The target is a DUF3426 domain-containing protein from a Porticoccaceae bacterium.

Target sequence: MKSVLEKVFHGALYGLGFGIIVGGIFYYLTNRLSNEAMSQFSTAPDAVEISSHRKLERDGKLLILGELKNTSDDDARGIWVTVDLYLDNEFVKQCEESVRGTLAPGESRNVEISCGGGCKNNPIVEHDTYEIFITSY

Starting minibinder: SLMIDMIKFQIRQINKQIRQVQKALRKLKAKLKEAKEEAEEEGDTRESRKEIRKLTMQIRRLEPIEARLMMVLSMLNSFLAAVKAAAAAS

Folding the sequences together gives this model.
């Protein structure tokens, strides 16, 4: 009678197939979640410089435009740019923006930091100066 | 089994990542403590308030990263336990 041995063999194959699929999905999801978390963790926090920046008020929005440059020999990721707004030497508001993806060695990239406007719950605050700096980890 | 070995490898990798983030958090928290103590002893300045804001923001960015990694570790540990239990039952 081949039926008992054949049933055991088919059950083993079905279990192996299920395990491979479930394990593969679980491996992919856990790996993806950890990679996404680590994508915000900078590997070279001192490698990126702000090469130029300017303020732009347009269409009721306050924007700080900056150019970043990776001056290192390594990829740079997890880069955040912060703008502090001041009025009479007093801090009044902070704005921030993350740089998506990775900057290759020597790569320059433009970043746009929104500092208010465009809706009534985030009006442009009165200010006379600003500072811009990298705040990666 | 191969599956158990793969999960263990992932656990080792996630623990390495957690240690990296925790090391960075400890450094930032120590720097924040020092910055707050200096501001109290020598007085608030624009520069000291900026440093405190910067360190606070950096810590607030890393804490969710650590939390996410800890969640992944918990998921991996639970899955490993389930796979081991299934293997022991067979």
């Amino acid at each position: 009678m081949k039926s008992v041995l054949e049933k055991v063999f088919h059950g083993a194959l079905y279990g192996l197939g299920f395990g491979i699929i479930v394990g593969g999905i679980f491996y992919y999801l856990t790996n993806r979640l950890s990679n996404e978390a680590m994508s915000q963790f900078s590997t070279a926090p001192d490698a990126v410089e702000i090469s130029s920046h300017r303020k732009l008020e347009r269409d009721g929005k306050l924007l700080i435009l900056g150019e970043l440059k990776n001056t290192s020999d390594d990829d740079a990721r997890g880069i955040w740019v912060t703008v502090d707004l001041y009025l009479d030497n007093e801090f009044v508001k902070q704005c921030e923006e993350s740089v998506r993806g990775t900057l290759a060695p020597g790569e320059s990239r433009n970043v746009e930091i929104s500092c208010g406007g465009g809706c009534k719950n985030n009006p442009i605050v009165e200010h006379d100066t600003y500072e811009i700096f990298i705040t990666s980890y | 089994s191969l599956m158990i070995d793969m999960i263990k490898f992932q656990i080792r990798q996630i623990n390495k990542q957690i240690r990296q983030v925790q090391k960075a958090l400890r450094k930032l928290k120590a720097k924040l403590k020092e910055a707050k103590e200096e501001a109290e002893e020598e007085g608030d300045t624009r520069e000291s308030r900026k440093e405190i804001r910067k360190l606070t923001m950096q810590i607030r960015r890393l804490e969710p990263i650590e939390a996410r990694l800890m969640m992944v570790l918990s998921m991996l540990n639970s899955f490993l336990a389930a796979v081991k239990a299934a293997a022991a039952a067979s």

Every verdict on binding here is computed from predicted structures, and nothing is measured.

Problem: Suppose the binder carries R53Y, R61M and F79L. Would it become a poorer binder?

Solution: Yes, a poorer one, by prediction. On the binder's second helix, R53 loses its salt bridge to target D84 and R61 its salt bridge to target E96. Y53 finds new packing and a hydrogen bond to E96, while M61 and L79 retain aromatic neighbours, but these apparently do not compensate. The starting design remains the current lead.

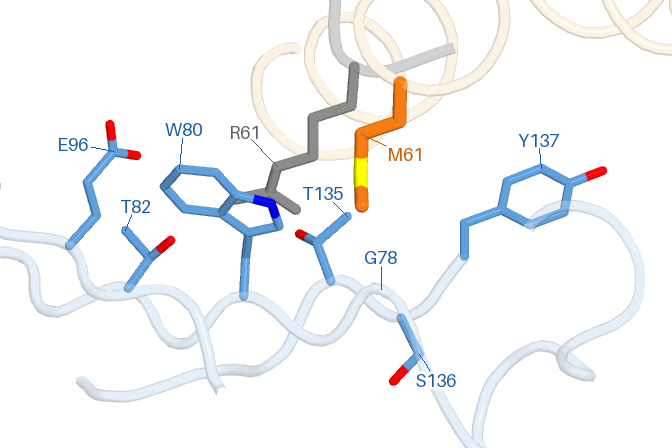
R61M near target W80, E96 and Y137, with the old side chain gray, the new one orange and target residues blue. Each close-up shows one of several predicted models, with close polar atoms joined by dashes; the text counts only contacts that most of the models share.

Problem: Are R49E, R61H and R68Q together a gain-of-affinity change?

Solution: Yes, predicted affinity improves. E49 gives up the salt bridge to target E90, but H61 still lies against target W80 and hydrogen-bonds to E96. Q68 keeps touching target A37, and its amide adds a hydrogen bond to the backbone of L33. No single replacement can take the credit, and all three enter the current lead.

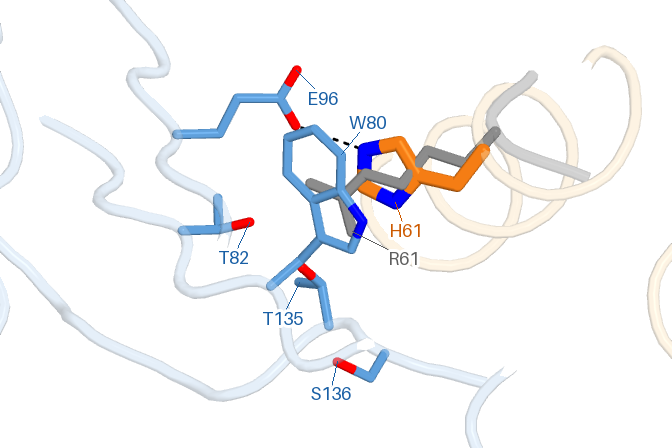
R61H beside target W80, E96 and T135.

Problem: Would the binder bind better or worse after A24F, V72S and F79D?

Solution: Worse, the prediction says. F24, on the first helix, meets the same target F41 and Y137 as alanine. S72 only grazes target T30 and L33, and D79 puts a charge against target F26. Polar groups probably suit this largely nonpolar stretch of helix poorly. The current lead stays.

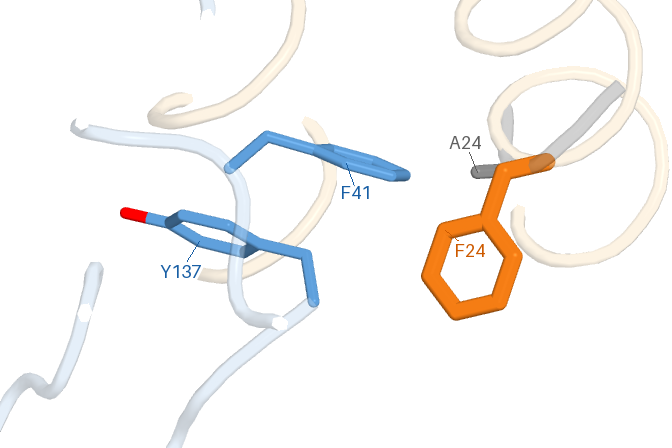
A24F beside target F41 and Y137.

Problem: Do R46Y, H61P and Q68L bring about stronger binding than that of the current lead?

Solution: No, predicted binding weakens greatly, and the mutant is dropped. It has no reliable placement on the target, so its contacts are unknown. Tyrosine cannot reproduce R46's salt bridge to target E131, and proline at 61 may disrupt the second helix.

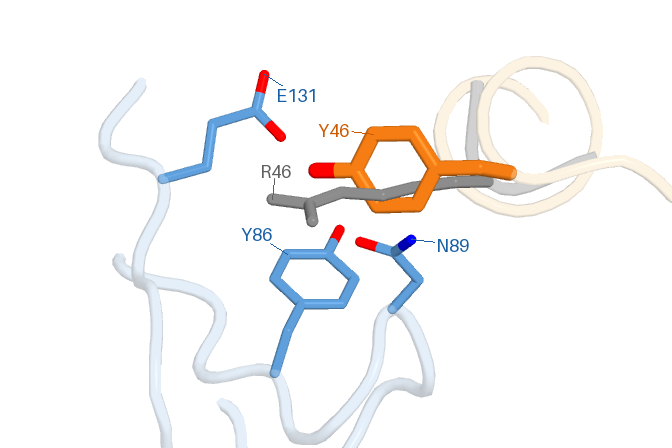
R46Y with target Y86, N89 and E131.

Problem: What is the binding consequence of M57K with I65K?

Solution: Decline, as modelled. K57 gains a salt bridge to target E96, but K65 loses isoleucine's contact with target F41, and binder A24 and L28 lose Y137. The new charge pair seemingly cannot repay the lost aromatic packing. Neither replacement is kept.

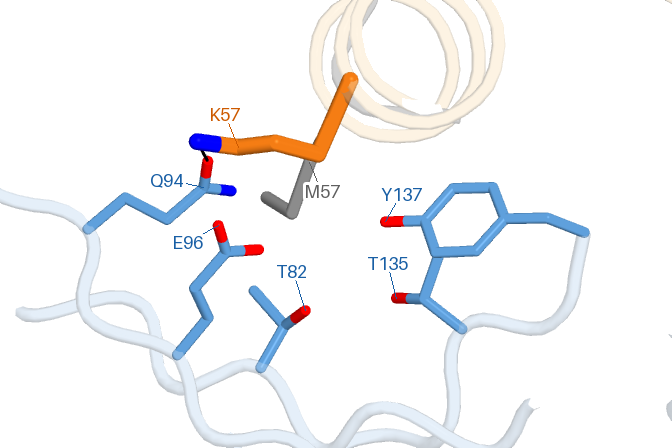
M57K near target T82, Q94 and E96.

Problem: Suppose L69M, M75L and F79I are present. Would binding suffer?

Solution: Yes, it is predicted to. M69 loses target S34, while L75 and I79 only brush the surface around target F26, T30 and L33 that their predecessors cover. All three remain hydrophobic, so reach and shape appear to matter too. The current lead is unchanged.

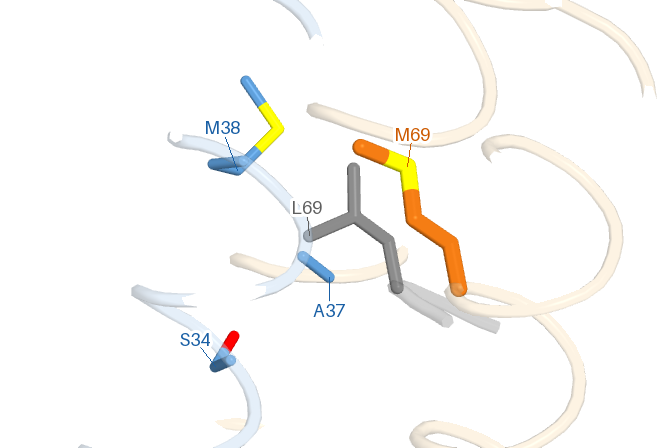
L69M beside target S34, A37 and M38.

Problem: Is Q10H with L76I a gain-of-affinity pair?

Solution: Yes, computed affinity rises. On the first helix, Q10 touches target Y27 and hydrogen-bonds to T30, whereas the H10 ring rests against Y27, T30 and N31. On the second, I76 adds target F26 to leucine's contact with T30. Fuller coverage of the target helix plausibly helps, and this mutant becomes the current lead.

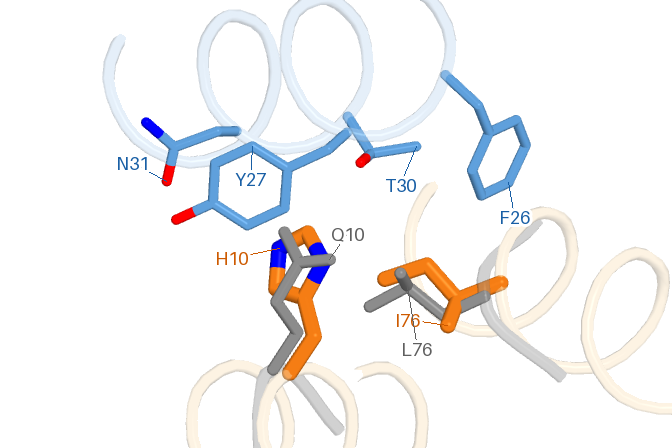
Q10H and L76I with target F26, Y27, T30 and N31.

Problem: Is binding better or worse after A24L, R46Q and R53S?

Solution: Much worse in the prediction, which yields no dependable arrangement of the complex. In the current lead, which stands, R46 and R53 pair with E131 and D84 on the target's strands. Neutralizing both is a likely cause, although the larger L24 may contribute.

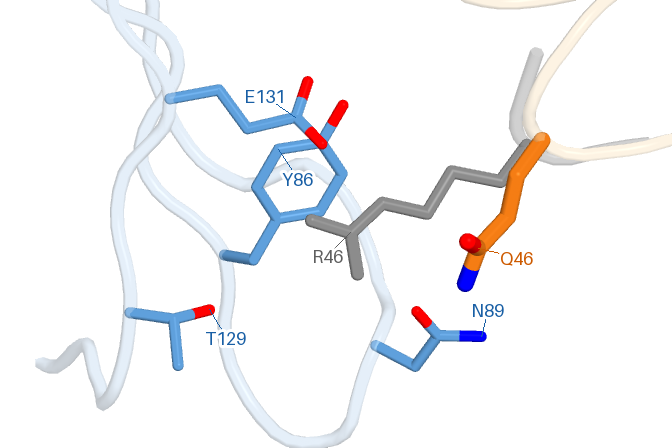
R46Q near target Y86, N89 and E131, with the mutant laid onto the earlier design's pose.

Problem: Do Q17W and Q68Y strengthen binding?

Solution: No, modelled binding weakens. W17 adds target S34 to its contact with M38, but Y68 forfeits the hydrogen bond to target L33. Binder V72 and M75 also lose L33, and I65 loses A37, suggesting that the bulky rings unsettle neighbouring packing. Both are discarded.

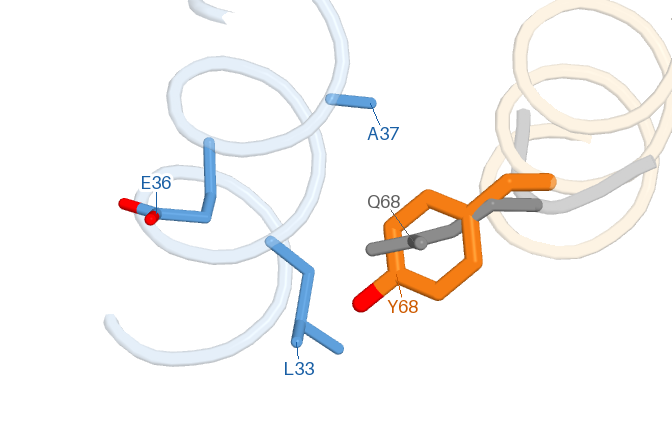
Q68Y beside target L33, E36 and A37.

Problem: What verdict describes the effect of H10F, Q68M and I76L on binding?

Solution: Decline, by computation. F10 keeps target Y27 but leaves the polar T30 and N31. M68 lacks the hydrogen bond to target L33, and L76 gives up target F26. Each position loses something, so the blame cannot be divided. The current lead holds.

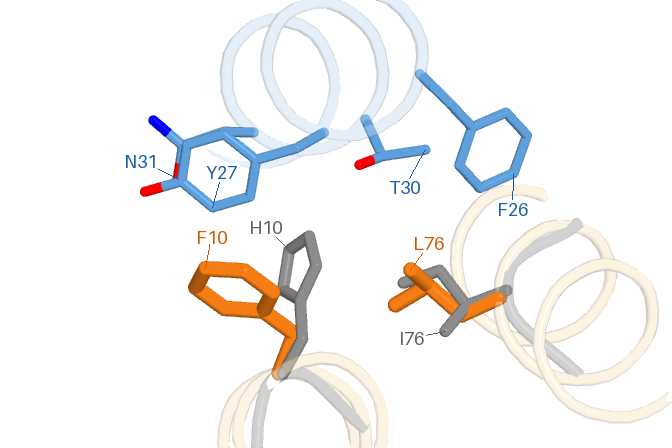
H10F and I76L with target F26, Y27, T30 and N31.

Problem: Suppose we introduce K54P, Q58M and R60K. Is this a poorer binder?

Solution: Yes, predicted to be far poorer, with no trustworthy binding position. K54 normally lies on target F133 and T135, Q58 hydrogen-bonds to the backbone of target T135 and S136, and R60 contributes little contact. Proline probably distorts the helix, and methionine cannot supply glutamine's bonds. Nothing carries forward.

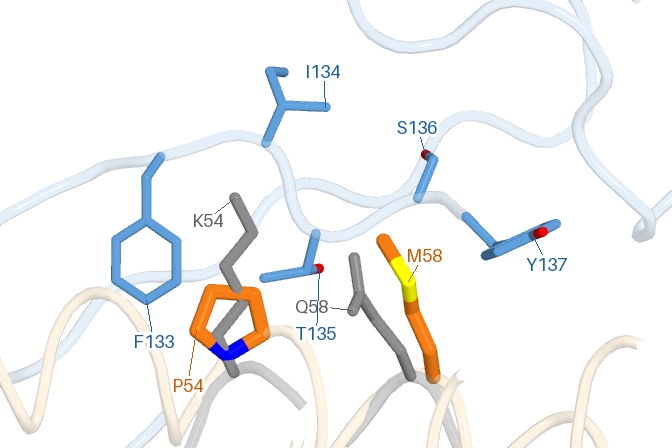
Q58M and K54P near target F133, T135 and S136, with the mutant laid onto the earlier design's pose.

Problem: Do K16A and L28V amount to a gain of affinity?

Solution: Yes, affinity is predicted to improve. Both sit on the first helix, where position 16 has no lasting target contact and V28 touches target Y137 just as leucine does. Binder Q20 gains target F41 while M57 loses T135. These small shifts do not clearly explain the result. Both replacements join the current lead.

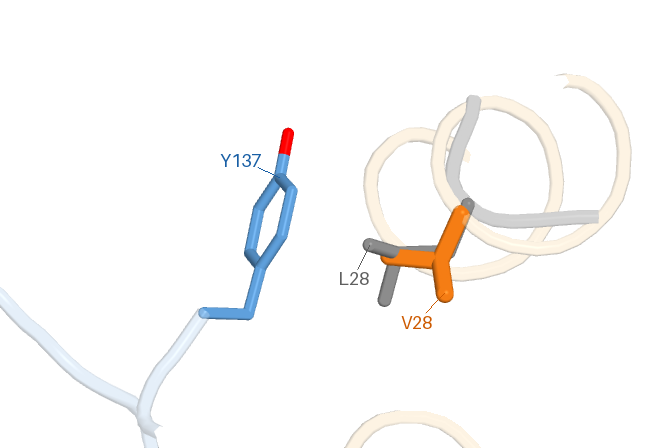
L28V beside target Y137.

Problem: Would binding be better or worse with M57K and E63Q?

Solution: Far worse, as computed, and the complex cannot be placed with confidence. M57 rests on target Q94 and E96, while E63 has no steady partner. The earlier K57 mutant still docks, so the contacts leave a loss this large unexplained. We keep the current lead.

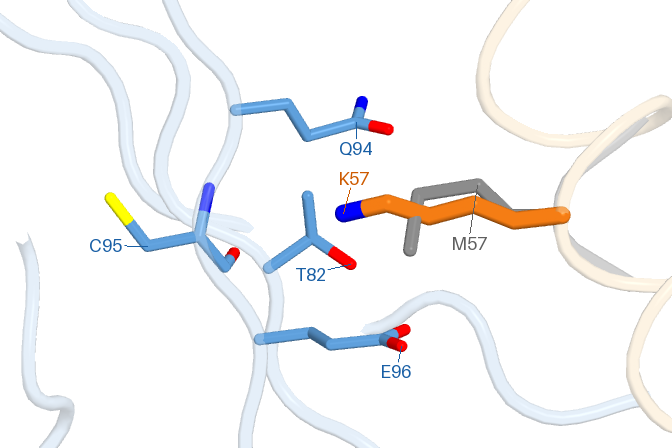
M57K near target Q94 and E96, with the mutant laid onto the earlier design's pose.

Problem: Do I65L and V72Q give stronger binding than the current lead?

Solution: No, predicted binding weakens sharply. L65 loses target Q40. Q72 hydrogen-bonds to the backbone of target L33 and S34 but leaves T30, while binder Q68 and Q58 each lose a backbone bond. The new bonds seem to come at the expense of the existing fit, and the mutant is set aside.

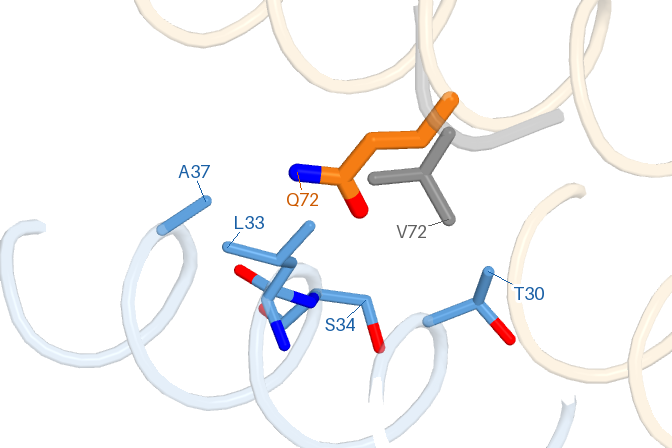
V72Q beside target T30, L33 and S34.

Problem: What follows for binding from K50H and R53S?

Solution: Decline, and a large predicted one. The salt bridges to target E131 and D84 become hydrogen bonds, and the short S53 no longer reaches target Y86 or F91. Long, positive side chains apparently serve this acidic and aromatic surface better. Neither replacement is adopted.

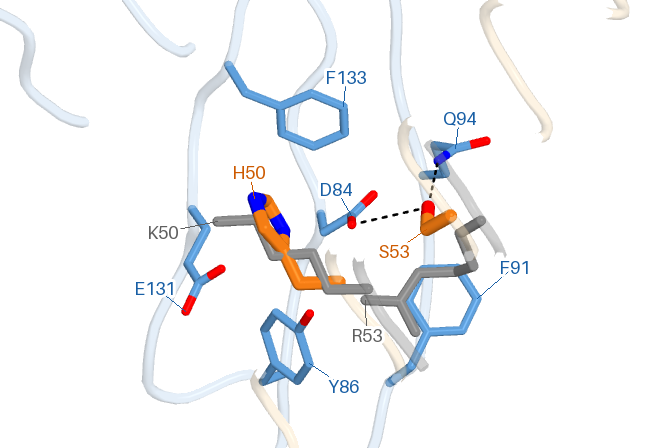
K50H and R53S with target D84, Y86, F91, E131 and F133.

Problem: Suppose the binder has A24L and Q68L. Does it become a poorer binder?

Solution: Yes, much poorer in the model. L24 finds no partner beyond target F41 and Y137. L68 keeps target A37 but cannot hydrogen-bond to L33, and binder L69 loses target M38. These losses may contribute, but hardly explain the size of the drop. The current lead remains.

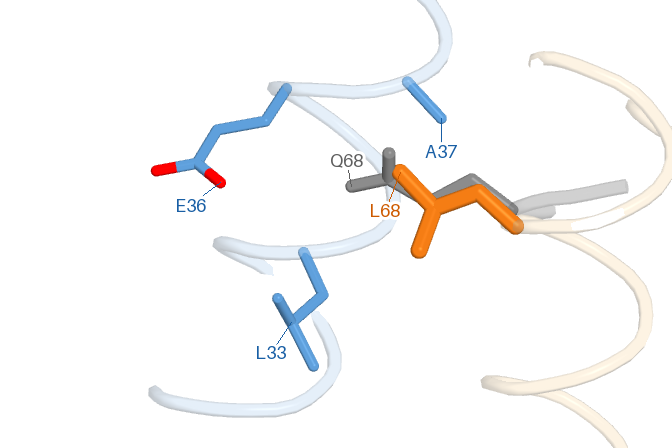
Q68L beside target L33, E36 and A37.

The best design overall carries Q10H, K16A, L28V, R49E, R61H, R68Q and L76I. Its modelled interface is confident, and it is predicted to bind far better than the start.

Final sequence: SLMIDMIKFHIRQINAQIRQVQKALRKVKAKLKEAKEEAEEEGDTRESEKEIRKLTMQIRHLEPIEAQLMMVLSMINSFLAAVKAAAAAS

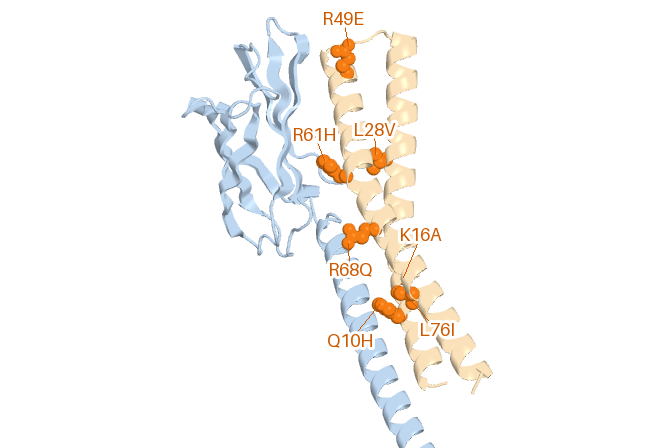
The final complex, with the target pale blue, the binder pale orange and side chains that differ from the start as orange spheres.

What does this target want? Since the replacements come in groups, preferences at single positions are inferences. Along the target's strands, the predictions favor long, positive side chains: binder R46 and K50 against E131, and R53 against D84. They also favor binder H61, which both touches W80 and hydrogen-bonds to E96, with M57 alongside.

Along the target's helix, they favor closely fitted nonpolar side chains, namely binder I65, L69, V72, M75, I76 and F79, with H10 covering target Y27, T30 and N31. Glutamines at binder 58 and 68 supply hydrogen bonds to the target backbone, and compact A24 and V28 suffice around target F41 and Y137.

The predictions disfavor prolines in the second helix, loss of charge at 46, 50 and 53, lysine at 57, polar replacements at 65, 72 and 79, extra bulk at 24, and hydrophobic or aromatic substitutes for Q68.